The target was a DUF2442 domain-containing protein from Pseudomonadota, possibly a single domain of a longer chain, and the binder was a nanobody of 118 residues. Every structure and every effect on binding described here came from computation, not measurement.

Target sequence: MKLRQFEQQQNYIFGLTFANGEFIETDLTPLIKDHVNATELASARIDQDWGCLEFKDGAVDIEPDTLYKWAKSHISPPH

Starting nanobody: QVKLEESGGGLVQAGGSLRLSCAASGRTSILLKMGWFRQTPGKERELVAAIYLETGYTHYADSVKGRFTISRDNAKSTVYLQMNSLKPEDTAVYYCAARHRETGEDYWGPGTQVTVSS

Predicted starting complex, target first:
């Protein structure tokens, strides 16, 4: 599954839109907190070739399949 | 500062195997990860496999899982793609790629043709 776009909702809560049209809000804290602090979250981007969600100019990334499986299992409610 | 050069492409019958190599030269200590992409005419380039050079962590496209294996030889600054159980749908130009650890810049090889005949 590929990631189409993302939006940082609040801190580590991200809204993710996948290539199948699904929009899922999820908490990324367990995946990246040890490597990405709160101010570094603003560096988030989607890599156009590798397809990962990445932070810190590519030093930290999440594979799109891992991200989709996580999102489907950890849907975050609206605040 | 980094140059990538693929080898090992060619013509193979369906069900056969082929091993691609990608040698990196120059400042290879700055690389975060390396991988293989493929492209057929009229389609977008797709990621096939990636390997993180310090940890050895690997990622595969769903279409190649269980058939392809990416590996590394850090002493030679080389990554390999072992392609088994090849299908005609695997026919493409295969590109090696690498990512700069600090800047996120990507380096690309010139590509090698893989043709799988039925």
């Amino acid at each position: 599954m590929k990631l189409r776009q993302f939006e940082q909702q609040q801190n580590y809560i991200f809204g993710l839109t996948f290539a199948n049209g699904e929009f899922i809000e999820t908490d990324l804290t367990p995946l990246i907190k040890d490597h990405v602090n709160a101010t570094e979250l603003a560096s988030a981007r989607i890599d156009q070739d590798w397809g990962c969600l990445e932070f810190k100019d590519g030093a930290v990334d999440i594979e799109p399949d891992t991200l989709y499986k996580w999102a489907k299992s950890h849907i975050s409610p609206p605040h | 500062q980094v140059k990538l050069e693929e080898s090992g492409g060619g013509l193979v019958q369906a069900g056969g195997s082929l091993r691609l190599s990608c040698a990196a030269s120059g400042r290879t200590s700055i690389l975060l990860k390396m991988g293989w992409f493929r492209q057929t005419p009229g389609k977008e380039r797709e990621l096939v496999a990636a390997i993180y050079l310090e940890t050895g962590y690997t990622h595969y496209a769903d279409s190649v899982k269980g058939r392809f294996t990416i590996s590394r030889d850090n002493a030679k600054s080389t990554v390999y793609l072992q392609m088994n159980s090849l299908k005609p749908e695997d026919t493409a130009v295969y590109y090696c790629a690498a990512r700069h650890r600090e800047t996120g810049e990507d380096y690309w090889g010139p590509g090698t043709q893989v043709t799988v005949s039925s």

The target's site was strongly acidic. It included Asp47, Glu54, Ala59 and Asp61 in strands, Asp49, Trp50, Gly58 and Glu63 in loops, and Asp65 and Thr66 in a helix. Residues are numbered sequentially along each chain, not by an antibody scheme.

In the starting model, the nanobody surrounded target Trp50 with Lys33, Phe37, Leu47, Ala50, Ala97 and Asp106. Its Lys33, Arg45 and Arg99 formed salt bridges with nearby carboxylates, while its Phe37 and Trp108 rested against target Asp49.

The first mutant, Y52R+Y57E, gave a predicted gain over the start. In CDR2, Tyr52 had hydrogen bonded to target Asp61 and Glu63, and Arg52 made salt bridges with both. Tyr57 had only grazed target Glu63 and Thr66, whereas Glu57 hydrogen bonded to Thr66. Binder Arg99 also acquired a bridge to Asp61. A cation between two carboxylates was a plausible source of the gain, although this mutant could not separate the edits. Both entered the running best.

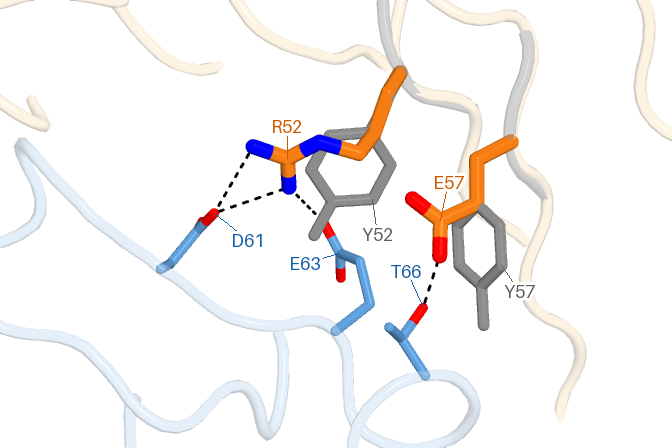
Y52R+Y57E near target Asp61, Glu63 and Thr66, with the old binder laid onto the new pose, old side chains in gray, new ones in orange and target residues in blue. Only one of the repeated predictions is pictured each time, with dashes for its possible hydrogen bonds; the text goes by what most predictions agree on, which may be fewer bonds.

K33V+E102Y produced a large predicted loss, with no reliable binding pose. In the running best, Lys33 of CDR1 lay against target Trp50 and bridged to Asp61 and Glu63, while Glu102 of CDR3 merely brushed target Ala59. Valine has neither the reach nor the charge of lysine, making K33V the likelier cause. Neither edit was kept.

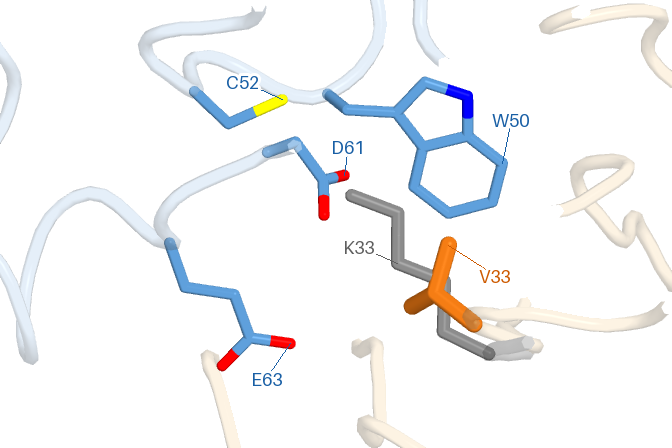
K33V beside target Trp50, Asp61 and Glu63.

R99N was far inferior by the score and was discarded. Arg99 of CDR3 had touched target Trp50 and formed salt bridges with Asp47, Glu54 and Asp61. With a short, neutral asparagine there, the complex could not be modelled with confidence, suggesting that the arginine anchored this cluster of acids.

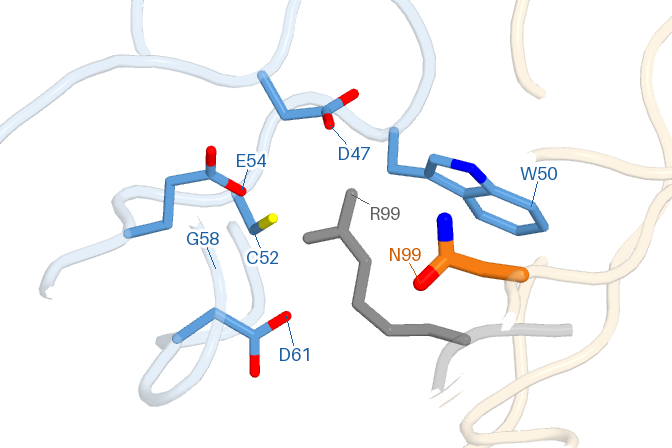
R99N among target Asp47, Trp50, Glu54 and Asp61.

A large predicted loss also followed L32S+G35N, which was dropped. These CDR1 positions had made only marginal contact, Leu32 with target Asp61 and Gly35 with target Trp50, yet no dependable pose remained. The old contacts did not explain this, though a side chain at position 35 may have intruded on the space for the tryptophan.

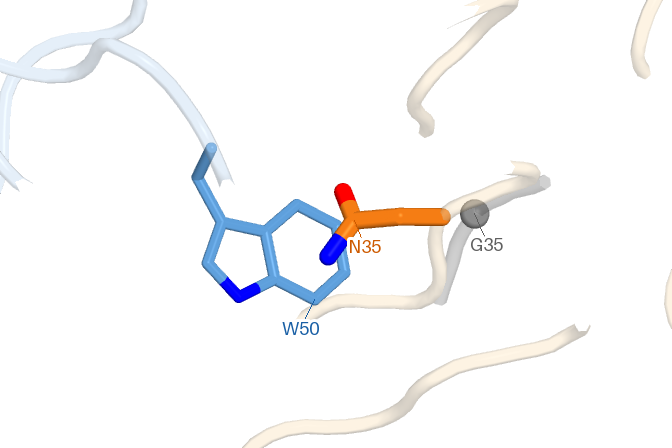
G35N near target Trp50, with the mutant laid onto the earlier design's pose.

L32I+G35R was far inferior by the score and again left the pose uncertain. Isoleucine is a modest change from leucine, but arginine adds a long side chain where glycine has none. Crowding near target Trp50 might therefore have outweighed any attraction to the acidic surface. The running best retained Leu32 and Gly35.

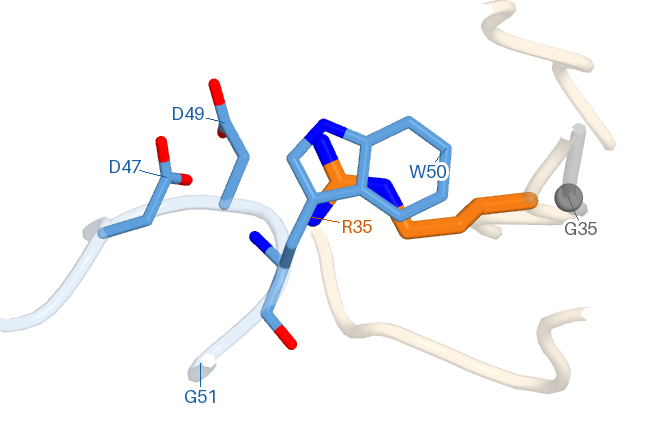
G35R near target Asp47, Asp49 and Trp50, with the mutant laid onto the earlier design's pose.

For K33Q+D106F, the predicted loss was large, and no convincing complex emerged. Glutamine could not reproduce the salt bridges of Lys33. In CDR3, Asp106 had sat close to the like charges of target Asp47 and Asp49, but it had also packed against Trp50 and hydrogen bonded to it, a bond that a phenylalanine side chain cannot make. Either edit could have been responsible, and both were rejected.

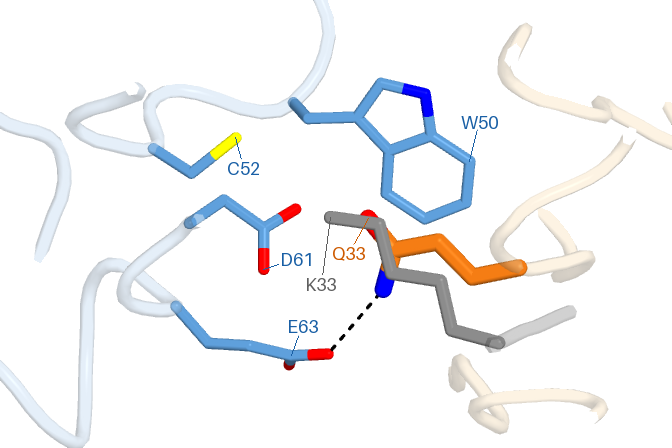
K33Q beside target Trp50, Asp61 and Glu63.

A50R+H59N was superior by the score. In CDR2, Ala50 had contacted only target Trp50, while Arg50 preserved that contact and extended to a salt bridge with Glu63. Binder His59 had rested against target Asp65, and Asn59 hydrogen bonded to it. Arginine seemed well suited to a position bordering both an aromatic ring and an acid, since it can pack along one and pair with the other. The two edits joined the running best together.

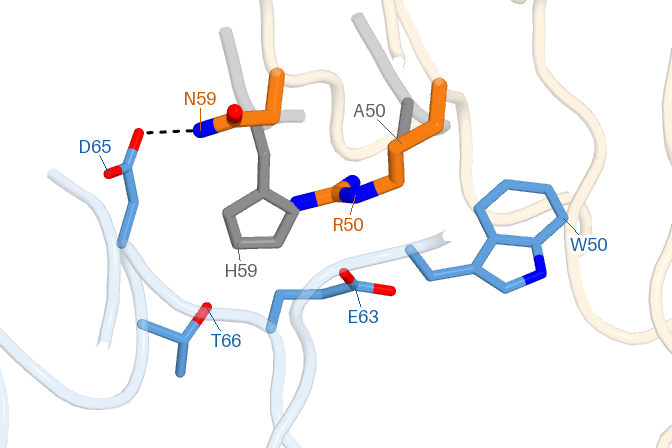
A50R+H59N facing target Trp50, Glu63, Asp65 and Thr66.

K33W+R99K brought a large predicted loss and was set aside, having no trustworthy pose. It altered two binder residues that each touched target Trp50 and bridged several acids. Tryptophan removed the charge at position 33 and added bulk, while lysine kept the charge at 99 but lacked the broad hydrogen-bonding group of arginine. Whether R99K alone would have been tolerated remained unknown.

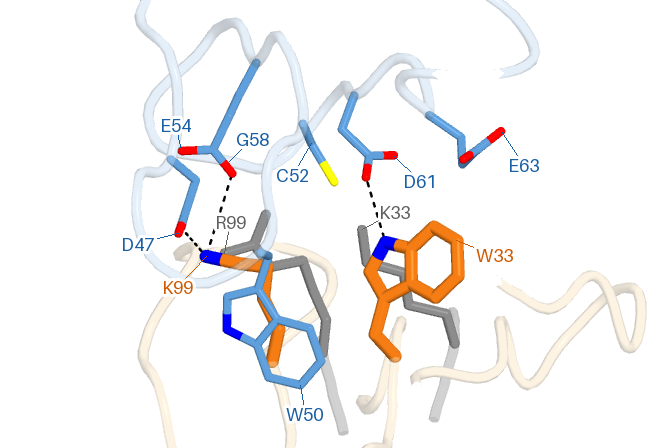
K33W+R99K among target Asp47, Trp50, Glu54, Asp61 and Glu63.

The reversion R52Y was inferior by the score. Tyrosine still packed against target Glu63, but the salt bridges to Asp61 and Glu63 became neutral hydrogen bonds. Because this edit stood alone, it supported the inference that positive charge mattered here. Arg52 stayed.

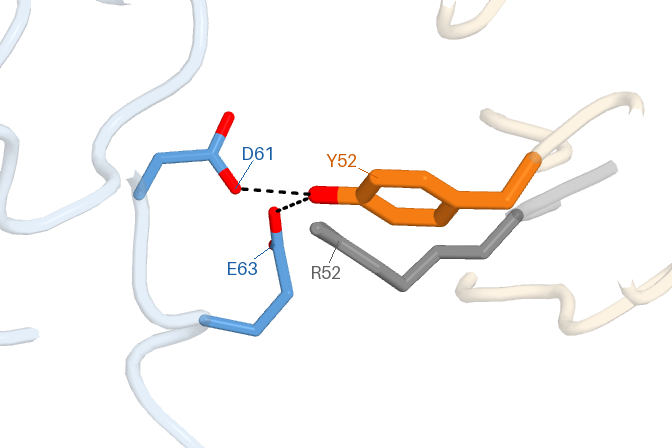
R52Y beside target Asp61 and Glu63.

R99Y caused a large predicted loss, with no credible pose, and was not adopted. Tyrosine offered size and a hydroxyl group, but no charge to balance target Asp47, Glu54 and Asp61. Small and large neutral replacements had now both been costly, pointing to the salt bridges of Arg99 as its main contribution.

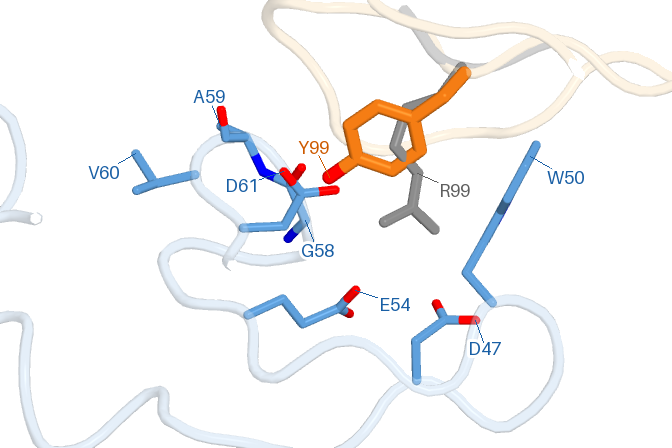
R99Y near target Asp47, Trp50, Glu54 and Asp61, with the mutant laid onto the earlier design's pose.

With L32I+D106S came a predicted loss, so the running best stood. Ile32 made no consistent contact, in place of the faint one from Leu32 to target Asp61. Ser106 removed the like-charge pairing and kept the hydrogen bond to target Trp50, but no longer packed against it. Binder Arg52 also lost its packing on Glu63. Relief of repulsion apparently did not offset these changes. The survival of a pose with Ile32 did add to the suspicion that G35R had disrupted the earlier mutant.

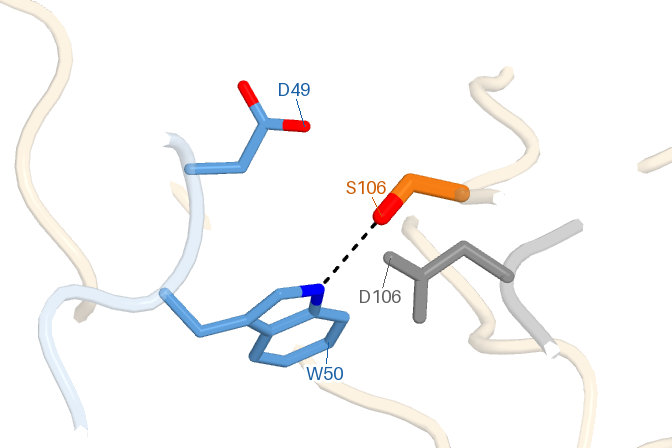
D106S near target Asp49 and Trp50.

R101F+E102P was inferior by the score and went no further. Both original CDR3 residues had lightly touched target Ala59. Phe101 now packed against it, while Pro102 remained marginal. Elsewhere, binder Arg52 lost its packing on target Glu63, and binder Asn59 its hydrogen bond to Asp65. A small hydrophobic contact may have been gained at the cost of shifting CDR2.

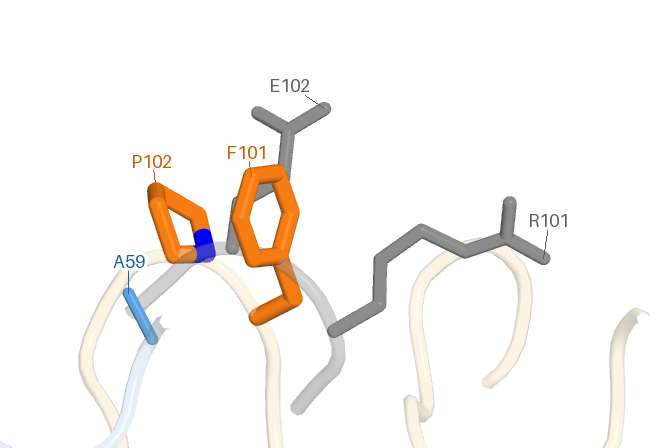
R101F+E102P beside target Ala59.

L32K gave a large predicted gain. Where Leu32 had scarcely reached target Asp61, Lys32 formed a salt bridge with it and hydrogen bonded to the backbone of target Gly58 and Ala59. Binder Arg50 gained a bridge to Asp65, while binder Asn59 lost its hydrogen bond to that residue. The flexible lysine probably succeeded because its amino group could engage a carboxylate and backbone carbonyls at once. This mutant became the running best.

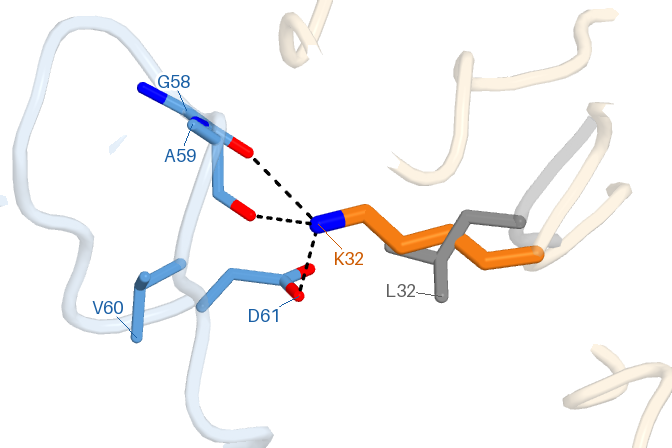
L32K beside target Gly58, Ala59, Val60 and Asp61.

Reverting with R50A led to a predicted loss. Alanine still contacted target Trp50 but gave up the packing on Glu63 and the salt bridges to Glu63 and Asp65. A regained hydrogen bond from binder Glu57 to target Thr66 did not compensate. Arg50 thus appeared useful in its own right and was retained.

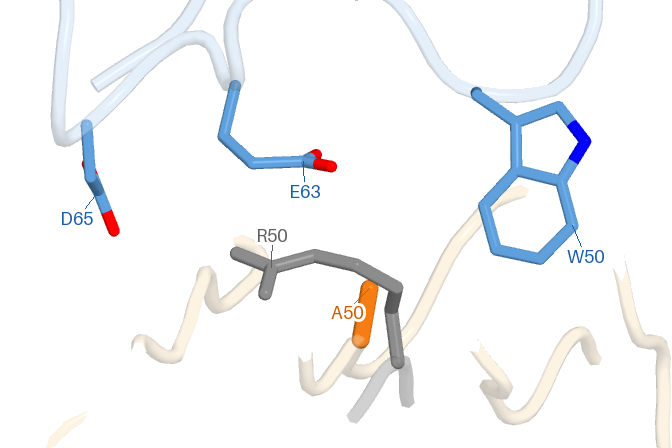
R50A near target Trp50, Glu63 and Asp65.

E54L was essentially neutral by the score. At this CDR2 position of the binder, neither glutamate nor leucine held a steady contact with the target. Removing a negative charge seemed to offer little away from the interface, and the edit was not carried forward.

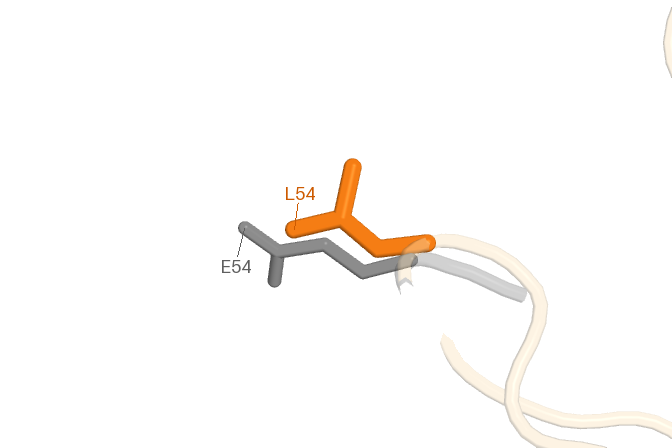
E54L, with no target residue close enough to be drawn.

E54L+E57S likewise gave no appreciable predicted change. Binder Leu54 again made no lasting contact, and Ser57 lost the slight contact of Glu57 with target Thr66. Position 57 therefore seemed to contribute little at this stage, and the running best was unchanged.

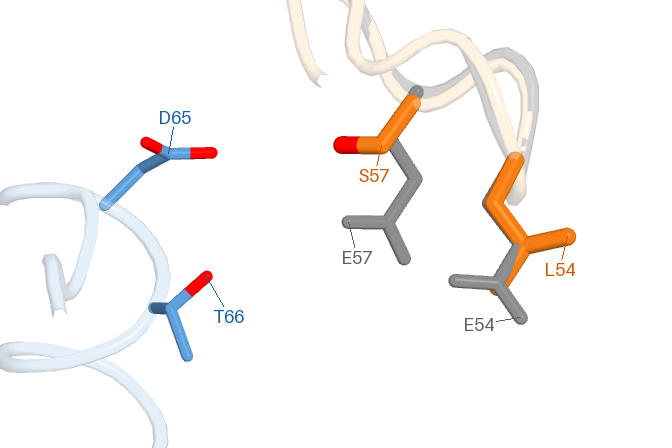
E54L+E57S, shown with target Asp65 and Thr66.

R52Y+N59H was far inferior by the score and was rejected. Tyr52 kept packing and a hydrogen bond with target Glu63, but lost both salt bridges and no longer engaged Asp61. Binder His59, like Asn59, only skimmed target Asp65, and binder Arg50 lost its bridge to that acid. The loss exceeded that of R52Y alone, but the background now included Lys32, so the difference could not be assigned to N59H.

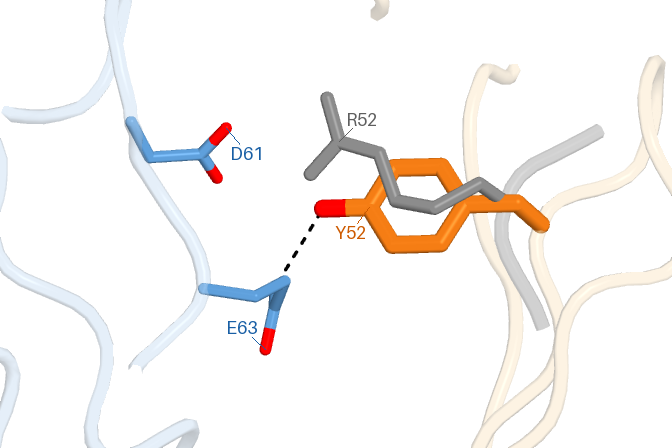
R52Y beside target Asp61 and Glu63.

The overall best was the mutant carrying L32K+A50R+Y52R+Y57E+H59N. It was far superior to the start by the score, and its interface was modelled with confidence.

Final nanobody: QVKLEESGGGLVQAGGSLRLSCAASGRTSILKKMGWFRQTPGKERELVARIRLETGETNYADSVKGRFTISRDNAKSTVYLQMNSLKPEDTAVYYCAARHRETGEDYWGPGTQVTVSS

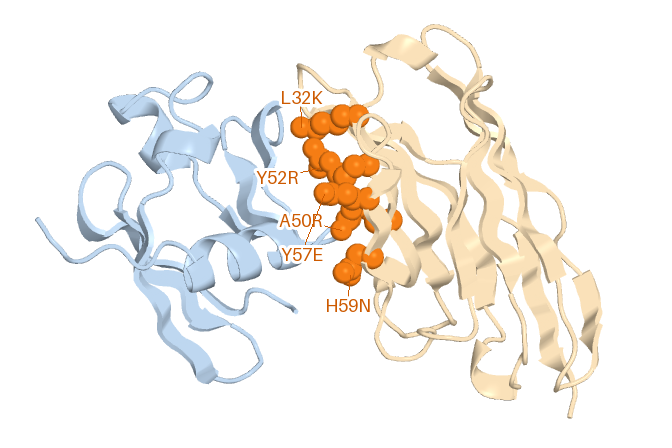
The final complex, with the target in pale blue, the binder in pale orange and side chains that differ from the start as orange spheres.

Overall, the predictions favored a binder that enclosed target Trp50 and met the surrounding acids with long, positively charged side chains. On the binder, this meant Arg99 for target Asp47 and Glu54, Lys33 and Arg52 for Asp61 and Glu63, Arg50 for Glu63 and Asp65, and Lys32 for Asp61 and the nearby backbone. Binder Phe37, Leu47 and Ala97 lined the space for the tryptophan, and Arg45 and Trp108 met target Asp49, although none of these was varied.

The predictions argued against neutral replacements at binder positions 50, 52 and 99. Less directly, since those edits came in pairs, they also disfavored replacing Lys33 or Asp106, enlarging Gly35, or making positions 101 and 102 nonpolar. Removing acids at binder positions 54 and 57 made little difference, so added positive charge was favored where it could reach a specific partner on the target.